User: The target is a DUF4097 family beta strand repeat-containing protein from Streptomycetaceae.

Target sequence: VGVVSRNGDTDLDLTSVPDRVDVRSQDGHVRLGLPASAYAVRTAAKKGDVTVDVVDDGTSSHSVNVRTRNGDIHISEGGTP

Starting antibody Fv, numbered sequentially along each chain: VH: QVQLVQSGAEVKKPGSSVKVSCKASGGTFSNYTISWVRQAPGQGLEWMGWIIPIYGGTNYAQKFQGRVIITADESSNTAYMELNSLKSEDTAVYYCAKSQAFYPGPPKYKGLRLLNIWGQGTMVTVSS VL: DIVLTQTPLSLPVSLGDQASISCRSSQSLLDSNGNNYLHWYLQKPGQSPKLLIYKASNRLSGVPDRFSGSGSGTDFTLKISRVEAEDLGVYFCSQADEDYRFTFGAGTKLELK

Co-folded model of the target and the binder:
């Protein structure tokens, strides 16, 4: 799954455990909801706080990469059946 | 997979000190917060404190403040817990455990507040 | 200091039974985003604790469906729908505050009758 945004907040909720997530934003907050699992998480936020509220394991086969220039990053569990 | 491997069992006399090591393998040490938790025989779990290796900051449980020193050596991916002025009631298994990194900021980074990977434990016996 | 009170302290079962373990917190563990920061661990004999469920209801990868967590605020429950032999051991609930200061329940020993 890949998402690129220039302006406005990004709010993405996944219902299946992804193999790869790539979210890039220029201006706006990023909220990412993921199913319960372990993820290899990478984040970059030049001007914003980062919350990674999922299990982060660098050896996981499930990769999550979230970048923003301006805005906060909030990654949490979500998703429903 | 990240693993935490601890130093071997120790037998100590009252009044002495013990220093237990915890080496991370299979990943980078600086990417998480290392906590120390002990368990006396037949008892529950007792959190002692943590260190954020990349930042160097520590936080100690009030019960152990003044007796515990937690350190880390990033070059060897190893954290250490030293407990001073040992008493017989300090006989326990000492675990290191990992959570995600925490940086006070700015910008702040907050990882999930749980202990998801544990070392195998180190038995420390304090007896005269 | 947030105190976690587990009941029962001992839970004898037969294999195939449903088991239910309670954890009550002295303060609410619900944050402003609707997350409950209560976690469940299993410690088998001679082993270190292993995380089962995080944030009240999320099973860690590899944890069987027969484990489920529920509750909010101060009252939380761990259920095992059909106990298997590998489920025996001591269950701990746990929380950490905003400064990552951890506390644990006293544990519930799940054991055969």
């Amino acid at each position: 799954v890949g998402v690129v945004s220039r302006n406005g907040d990004t709010d993405l909720d996944l219902t299946s455990v992804p193999d790869r997530v790539d979210v890039r934003s220029q201006d706006g907050h990023v909220r990412l909801g993921l199913p319960a699992s372990a993820y290899a998480v990478r984040t970059a936020a030049k001007k914003g706080d980062v919350t990674v509220d999922v299990v982060d394991d660098g050896t996981s086969s499930h990769s999550v990469n979230v970048r923003t220039r301006n805005g906060d990053i909030h990654i949490s569990e979500g998703g429903t059946p | 997979q990240v693993q935490l491997v601890q130093s071997g069992a120790e037998v100590k006399k009252p009044g002495s000190s013990v220093k237990v090591s915890c080496k991370a393998s299979g990943g980078t040490f600086s990417n998480y917060t290392i906590s120390w938790v002990r368990q006396a025989p037949g008892q529950g779990l007792e959190w002692m404190g943590w260190i954020i290796p990349i930042y160097g900051g520590t936080n100690y449980a009030q019960k152990f403040q003044g007796r515990v020193i937690i350190t880390a050596d990033e070059s060897s991916n190893t954290a250490y817990m030293e407990l001073n002025s040992l008493k017989s009631e300090d006989t326990a298994v000492y675990y290191c455990a990992k959570s995600q990194a925490f940086y006070p900021g700015p910008p702040k980074y907050k990882g999930l507040r749980l202990l998801n990977i544990w070392g195998q434990g180190t038995m420390v016996t304090v007896s005269s | 200091d947030i105190v976690l009170t587990q009941t029962p302290l001992s839970l004898p079962v037969s294999l195939g039974d449903q088991a239910s373990i309670s954890c009550r917190s002295s303060q609410s563990l619900l944050d402003s985003n609707g997350n409950n920061y209560l976690h469940w661990y299993l410690q088998k004999p001679g082993q270190s604790p292993k995380l089962l469920i995080y944030k009240a209801s999320n099973r860690l990868s590899g944890v069987p469906d027969r484990f489920s967590g529920s509750g909010s605020g101060t009252d939380f429950t761990l259920k095992i729908s059909r106990v298997e032999a590998e489920d025996l051991g001591v269950y701990f609930c746990s929380q950490a505050d905003e400064d990552y200061r951890f506390t644990f329940g006293a544990g519930t020993k799940l054991e055969l009758k």

All structures and binding outcomes here are computed predictions, unconfirmed by measurement.

The first trial is heavy P107R, at a CDR-H3 proline that grazes target A45, G48 and D49. Is this version a better binder?

Expert: No, it is predicted to be far poorer. No reliable pose emerges, but proline's rigidity may help shape the loop.

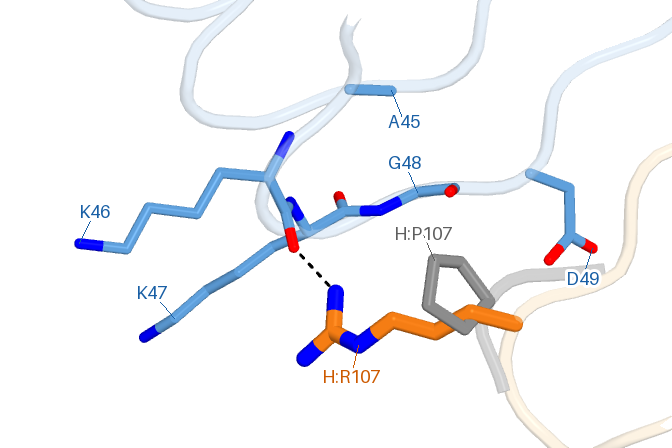
Heavy P107R near target A45, G48 and D49, with the old side chain gray, the new one orange and target residues blue. Dashes in these pictures mark polar contacts in a single prediction; a bond that most other predictions lack is treated as absent in the text.

User: Tell me whether heavy P107R with heavy N116W and light K55N affects binding. Heavy N116 brushes target V55 and D56; light K55 forms salt bridges with target D53 and E77.

Expert: It seems to: predicted binding weakens sharply, leaving the pose uncertain. Losing the salt bridges may hurt, though P107R already does so alone.

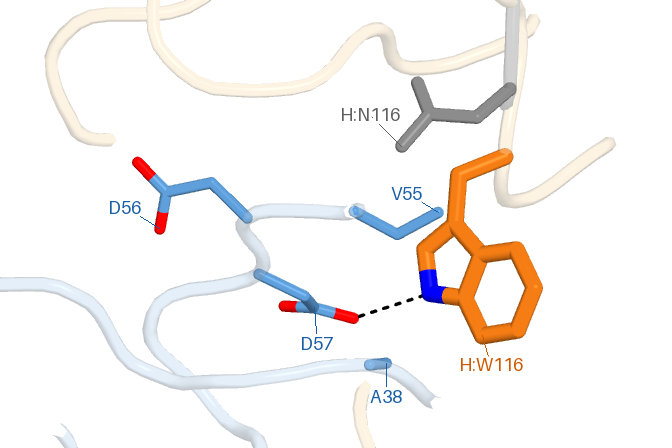
Heavy N116W near target V55 and D56.

User: How do heavy P107Q, heavy L112W and light R59E look? Heavy L112 pairs backbones with target V52 and rests against D53, V54 and V55; light R59 skims target A36.

Expert: Poor; modelled binding deteriorates greatly, with no dependable pose. Tryptophan may be too bulky there, but its effect isn't isolated.

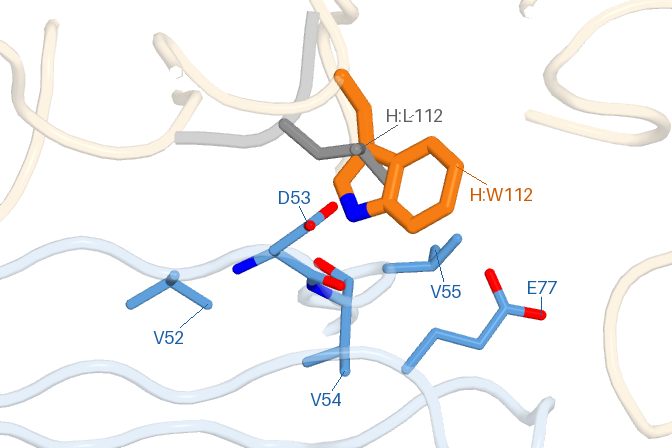
Heavy L112W near target V52 through V55.

User: Are heavy Q100K, heavy Y109Q and light N58Y likely to be harmful? Heavy Q100 hydrogen-bonds to the target backbone at V52, V54 and D56, heavy Y109 lies against target V50 and V52, and light N58 contacts target A36 and E77.

Expert: Yes, they are predicted to be very harmful. The complex is unresolved, possibly because several attachment points change together.

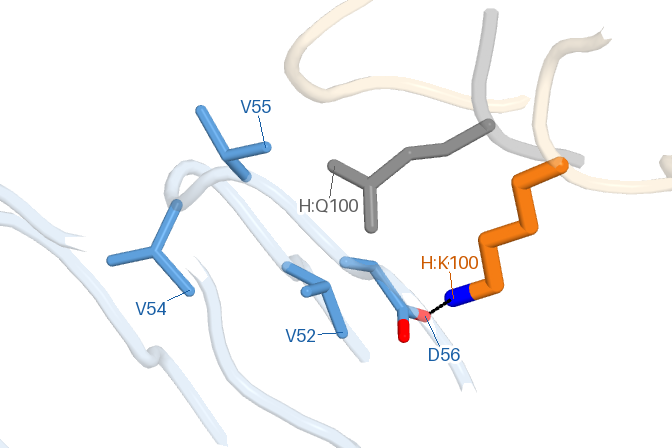
Heavy Q100K near target V52, V54 and D56.

User: Should heavy Q100E with light N36S and D99Y be avoided? Unlike Q100, neither light residue steadily touches the target.

Expert: Yes, computed binding drops steeply, and no clear pose forms. Glutamate cannot donate hydrogen bonds as glutamine does and might repel target D56, though the light changes could also contribute.

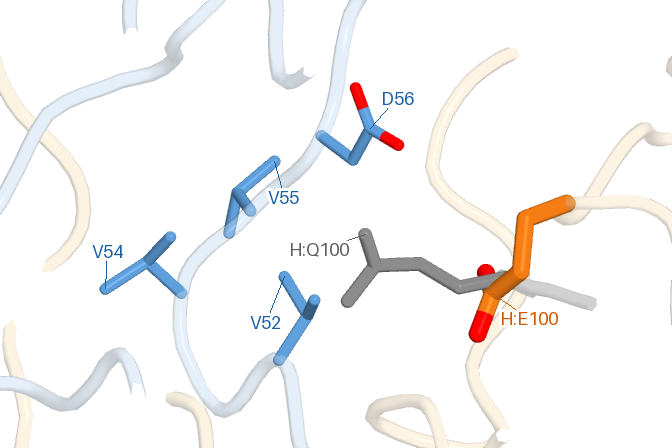
Heavy Q100E near target V52, V54 and D56.

User: Do heavy T33E, Q100P and P107S improve on the working design? Alongside that backbone-binding glutamine and lightly touching proline, this changes a CDR-H1 threonine with no lasting target contact.

Expert: No, the predicted binder is much poorer and cannot be placed reliably. Adding one proline and removing another may reshape CDR-H3.

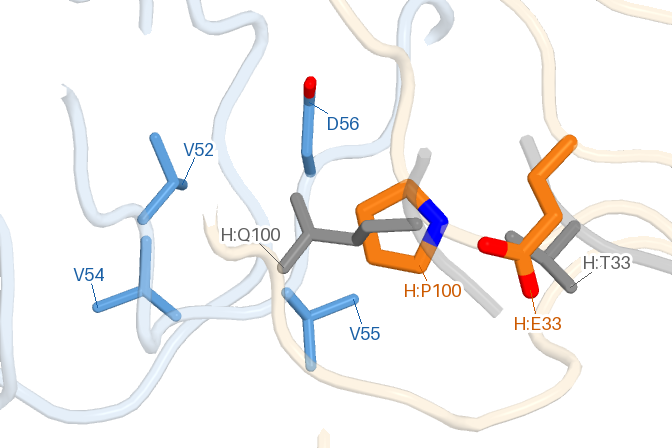
Heavy Q100P and T33E, with target V52, V54 and D56.

User: Tell me whether heavy Y109F with light Y37N and R59D affects binding. Heavy Y109 covers target V50 and V52, light Y37 hydrogen-bonds to target D53, and light R59 grazes target A36.

Expert: It seems to: modelled binding weakens greatly. Phenylalanine keeps the ring, but without a trustworthy pose the cause stays open.

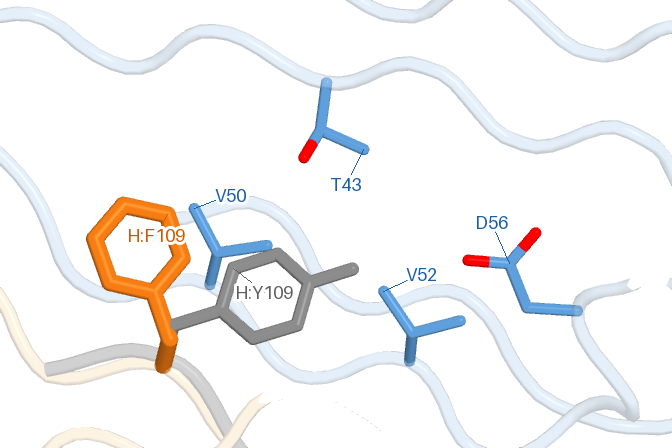
Heavy Y109F near target T43, V50 and V52.

User: How does heavy Y109Q look alone, replacing the ring over those valines?

Expert: Poor; predicted binding deteriorates severely, with no settled pose. Flexible, polar glutamine probably covers that hydrophobic patch less well than a ring.

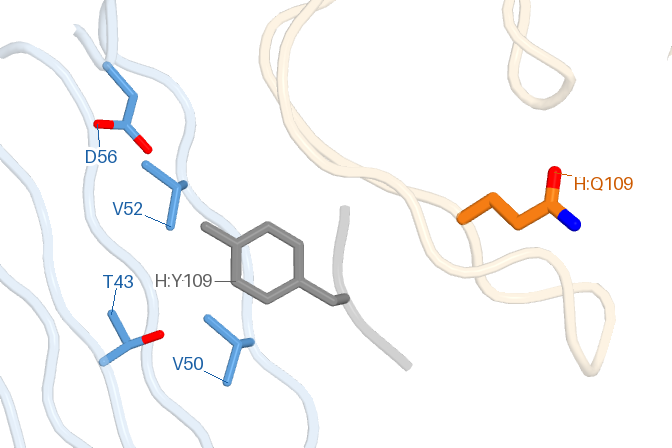
Heavy Y109Q laid onto the earlier design's pose, near target V50 and V52.

User: Is light Y37E likely to be harmful? This CDR-L1 tyrosine leans on target D53 and hydrogen-bonds to it.

Expert: No, it is predicted to be beneficial, and joins the working design. Light E37 and D31 now sit near the like-charged target D53, which loses its salt bridge to light K55, so E37's own contacts don't explain the gain. New hydrogen bonds from light N33 to target D53 and heavy Y109 to target T43 may compensate.

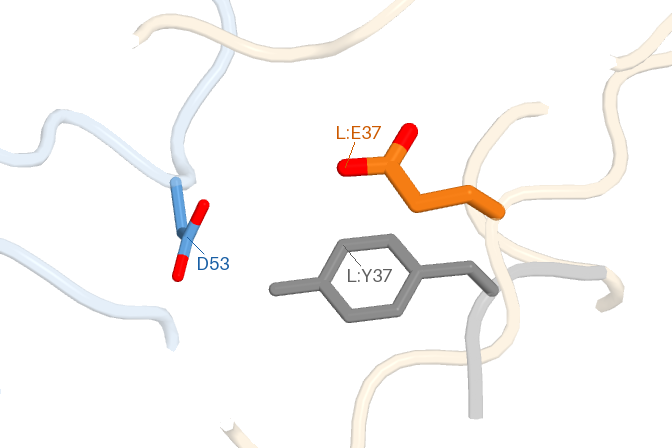
Light Y37E beside target D53.

User: Should heavy Y109R, K110Q and G111K be avoided? Y109 now contacts target T43, V50 and V52, K110 pairs backbones with both valines, and G111 brushes V52.

Expert: Yes, expected binding drops sharply, and the pose is indeterminate. Losing the ring may matter, as with Y109Q, and a side chain replacing glycine could strain the loop.

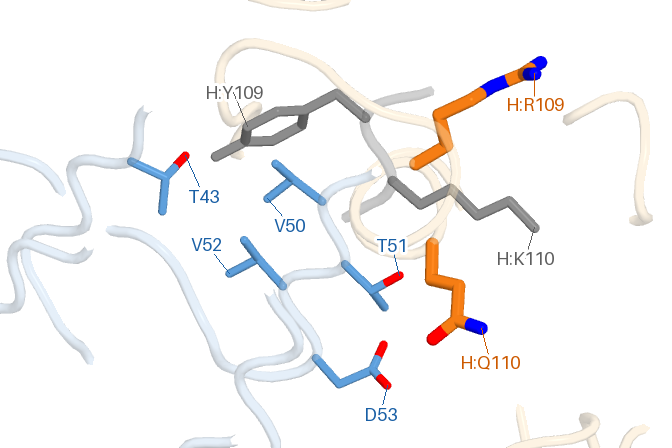
Heavy Y109R and K110Q laid onto the earlier design's pose, near target T43, V50 and V52.

User: Is the heavy K108G version better than the working design? This lysine rests against target D49, while its backbone hydrogen-bonds to D49 and V50.

Expert: No, it is predicted to be far poorer. The backbone bonds survive, but the packing against D49 goes, as does heavy Y109's bond to target T43. Heavy P107, light Y54 and light N58 gain contacts with target G48, S37 and A36, respectively. These presumably cannot offset a floppier loop and the loss of positive charge beside D49.

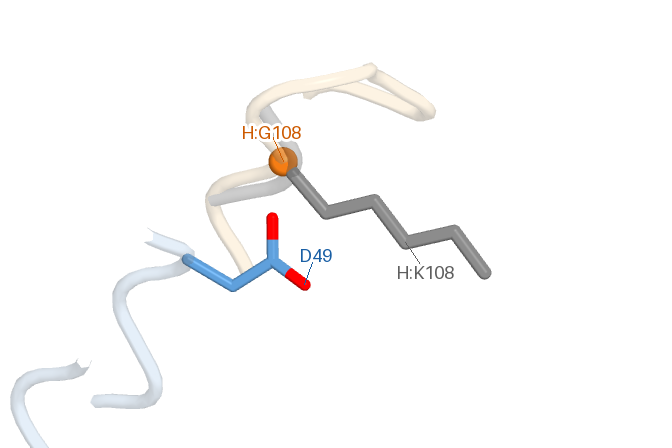
Heavy K108G beside target D49.

User: Tell me whether heavy Y55N, P106G and R113P affect binding. None of these positions consistently touches the target.

Expert: They seem to: computed binding weakens greatly, with no convincing pose. Direct contacts don't explain it; the glycine and proline changes may distort CDR-H3.

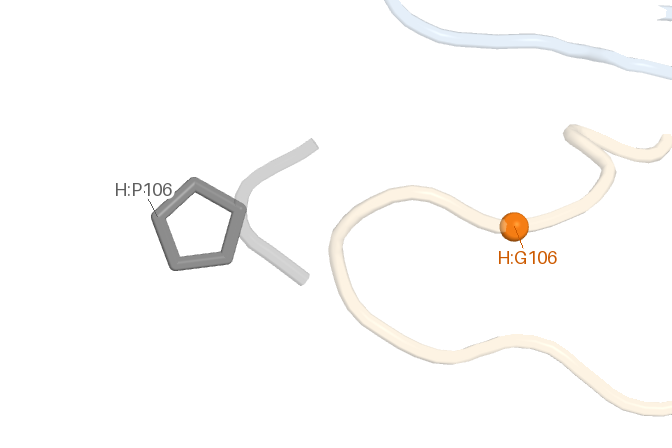
Heavy P106G laid onto the earlier design's pose, with no target residue close enough to draw.

User: How does heavy Q100P look alone? The glutamine now hydrogen-bonds to the backbone of target V54 and D56 and nestles against V55 and D56.

Expert: Poor; predicted binding deteriorates badly. The new contacts are uncertain, but proline lacks the side-chain amide and restricts the backbone, and either could hurt.

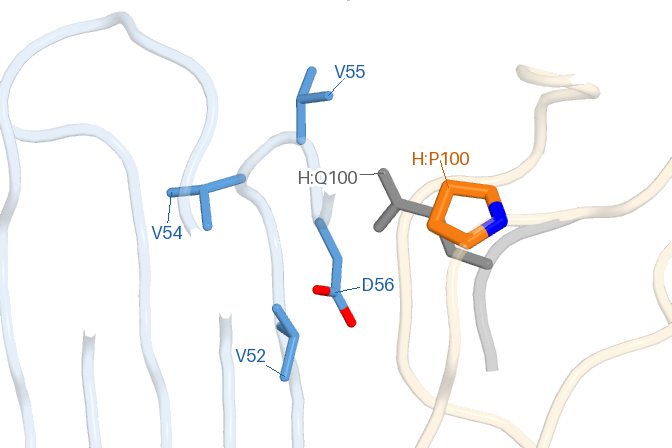
Heavy Q100P laid onto the earlier design's pose, near target V54, V55 and D56.

User: Are heavy Y109H, heavy K110L and light N33W likely to be harmful? Heavy Y109 contacts target T43, V50 and V52, and heavy K110 pairs backbones with those valines. Light N33 hydrogen-bonds to target D53 and touches H74.

Expert: No, they are predicted to be highly beneficial, and all enter the working design. Light W33 hydrogen-bonds to target T51 and lies against T51 and H74. Heavy H109 keeps only the V50 packing, heavy L110 retains the backbone pairing, and heavy P107 settles against target G48. Packing is lost between heavy Q1 and target T59, heavy Q100 and target V55, and light K55 and target E77.

Tryptophan's broad ring may cover the strand surface better, while histidine preserves a ring over V50, but no single change can be credited.

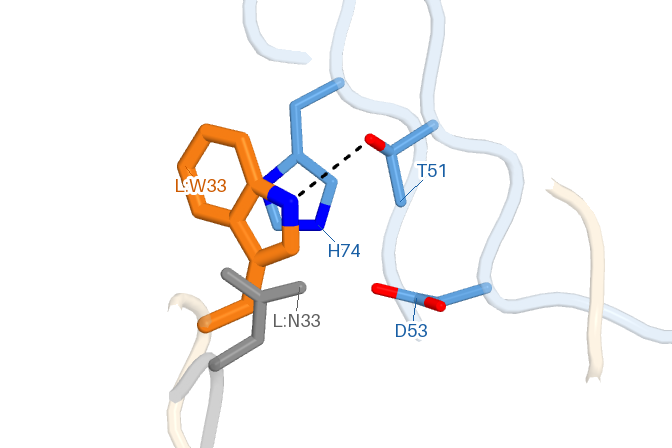
Light N33W near target T51, D53 and H74.

User: Should heavy L110A with light Y54T and L60G be avoided? Heavy L110 pairs with target V50 and V52. Light Y54, in the framework, contacts target V55 and hydrogen-bonds to E77; light L60 skims V55.

Expert: Yes, modelled binding drops steeply, leaving no reliable pose. Smaller side chains may uncover V55 or weaken the paired strand, though their effects can't be separated.

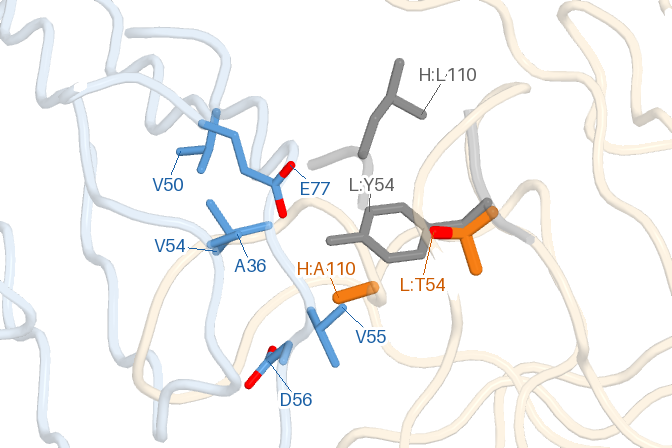
Light Y54T and heavy L110A laid onto the earlier design's pose, with target V50, V55 and E77.

User: Which design is best overall?

Expert: The one carrying heavy Y109H and K110L with light N33W and Y37E, predicted to bind far better than the start.

Its sequence: VH: QVQLVQSGAEVKKPGSSVKVSCKASGGTFSNYTISWVRQAPGQGLEWMGWIIPIYGGTNYAQKFQGRVIITADESSNTAYMELNSLKSEDTAVYYCAKSQAFYPGPPKHLGLRLLNIWGQGTMVTVSS VL: DIVLTQTPLSLPVSLGDQASISCRSSQSLLDSWGNNELHWYLQKPGQSPKLLIYKASNRLSGVPDRFSGSGSGTDFTLKISRVEAEDLGVYFCSQADEDYRFTFGAGTKLELK

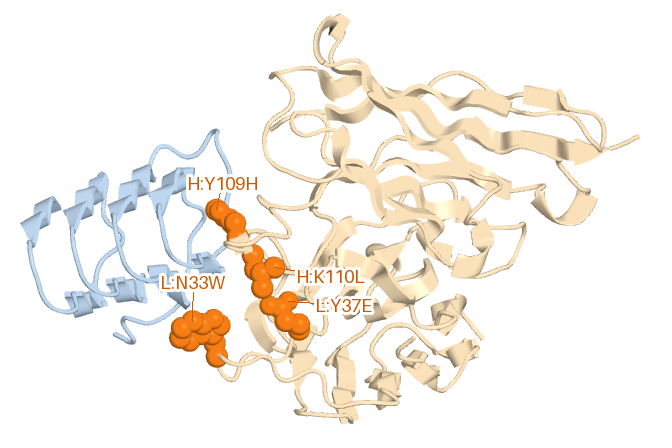
The whole final complex, with the target pale blue, the binder pale orange and side chains that differ from the start as orange spheres.

User: What does this target want from a binder?

Expert: The predictions favor a CDR-H3 running along target D49 to D56, with heavy 108, 110 and 112 pairing backbones with target V50 and V52. On the heavy chain they favor glutamine's amide at 100, proline at 107, lysine over glycine at 108, a ring such as histidine or tyrosine at 109, and probably leucine at 112. Position 110 accepts lysine or leucine.

On the light chain they favor glutamate at 37, despite nearby target D53. From combined changes only, they also favor tryptophan at 33 over target T51 and H74, tyrosine at 54 against target V55, and lysine at 55 beside target E77.

They argue against removing the ring at heavy 109, replacing heavy Q100, or adding or removing prolines and glycines in CDR-H3, even where the loop makes little contact.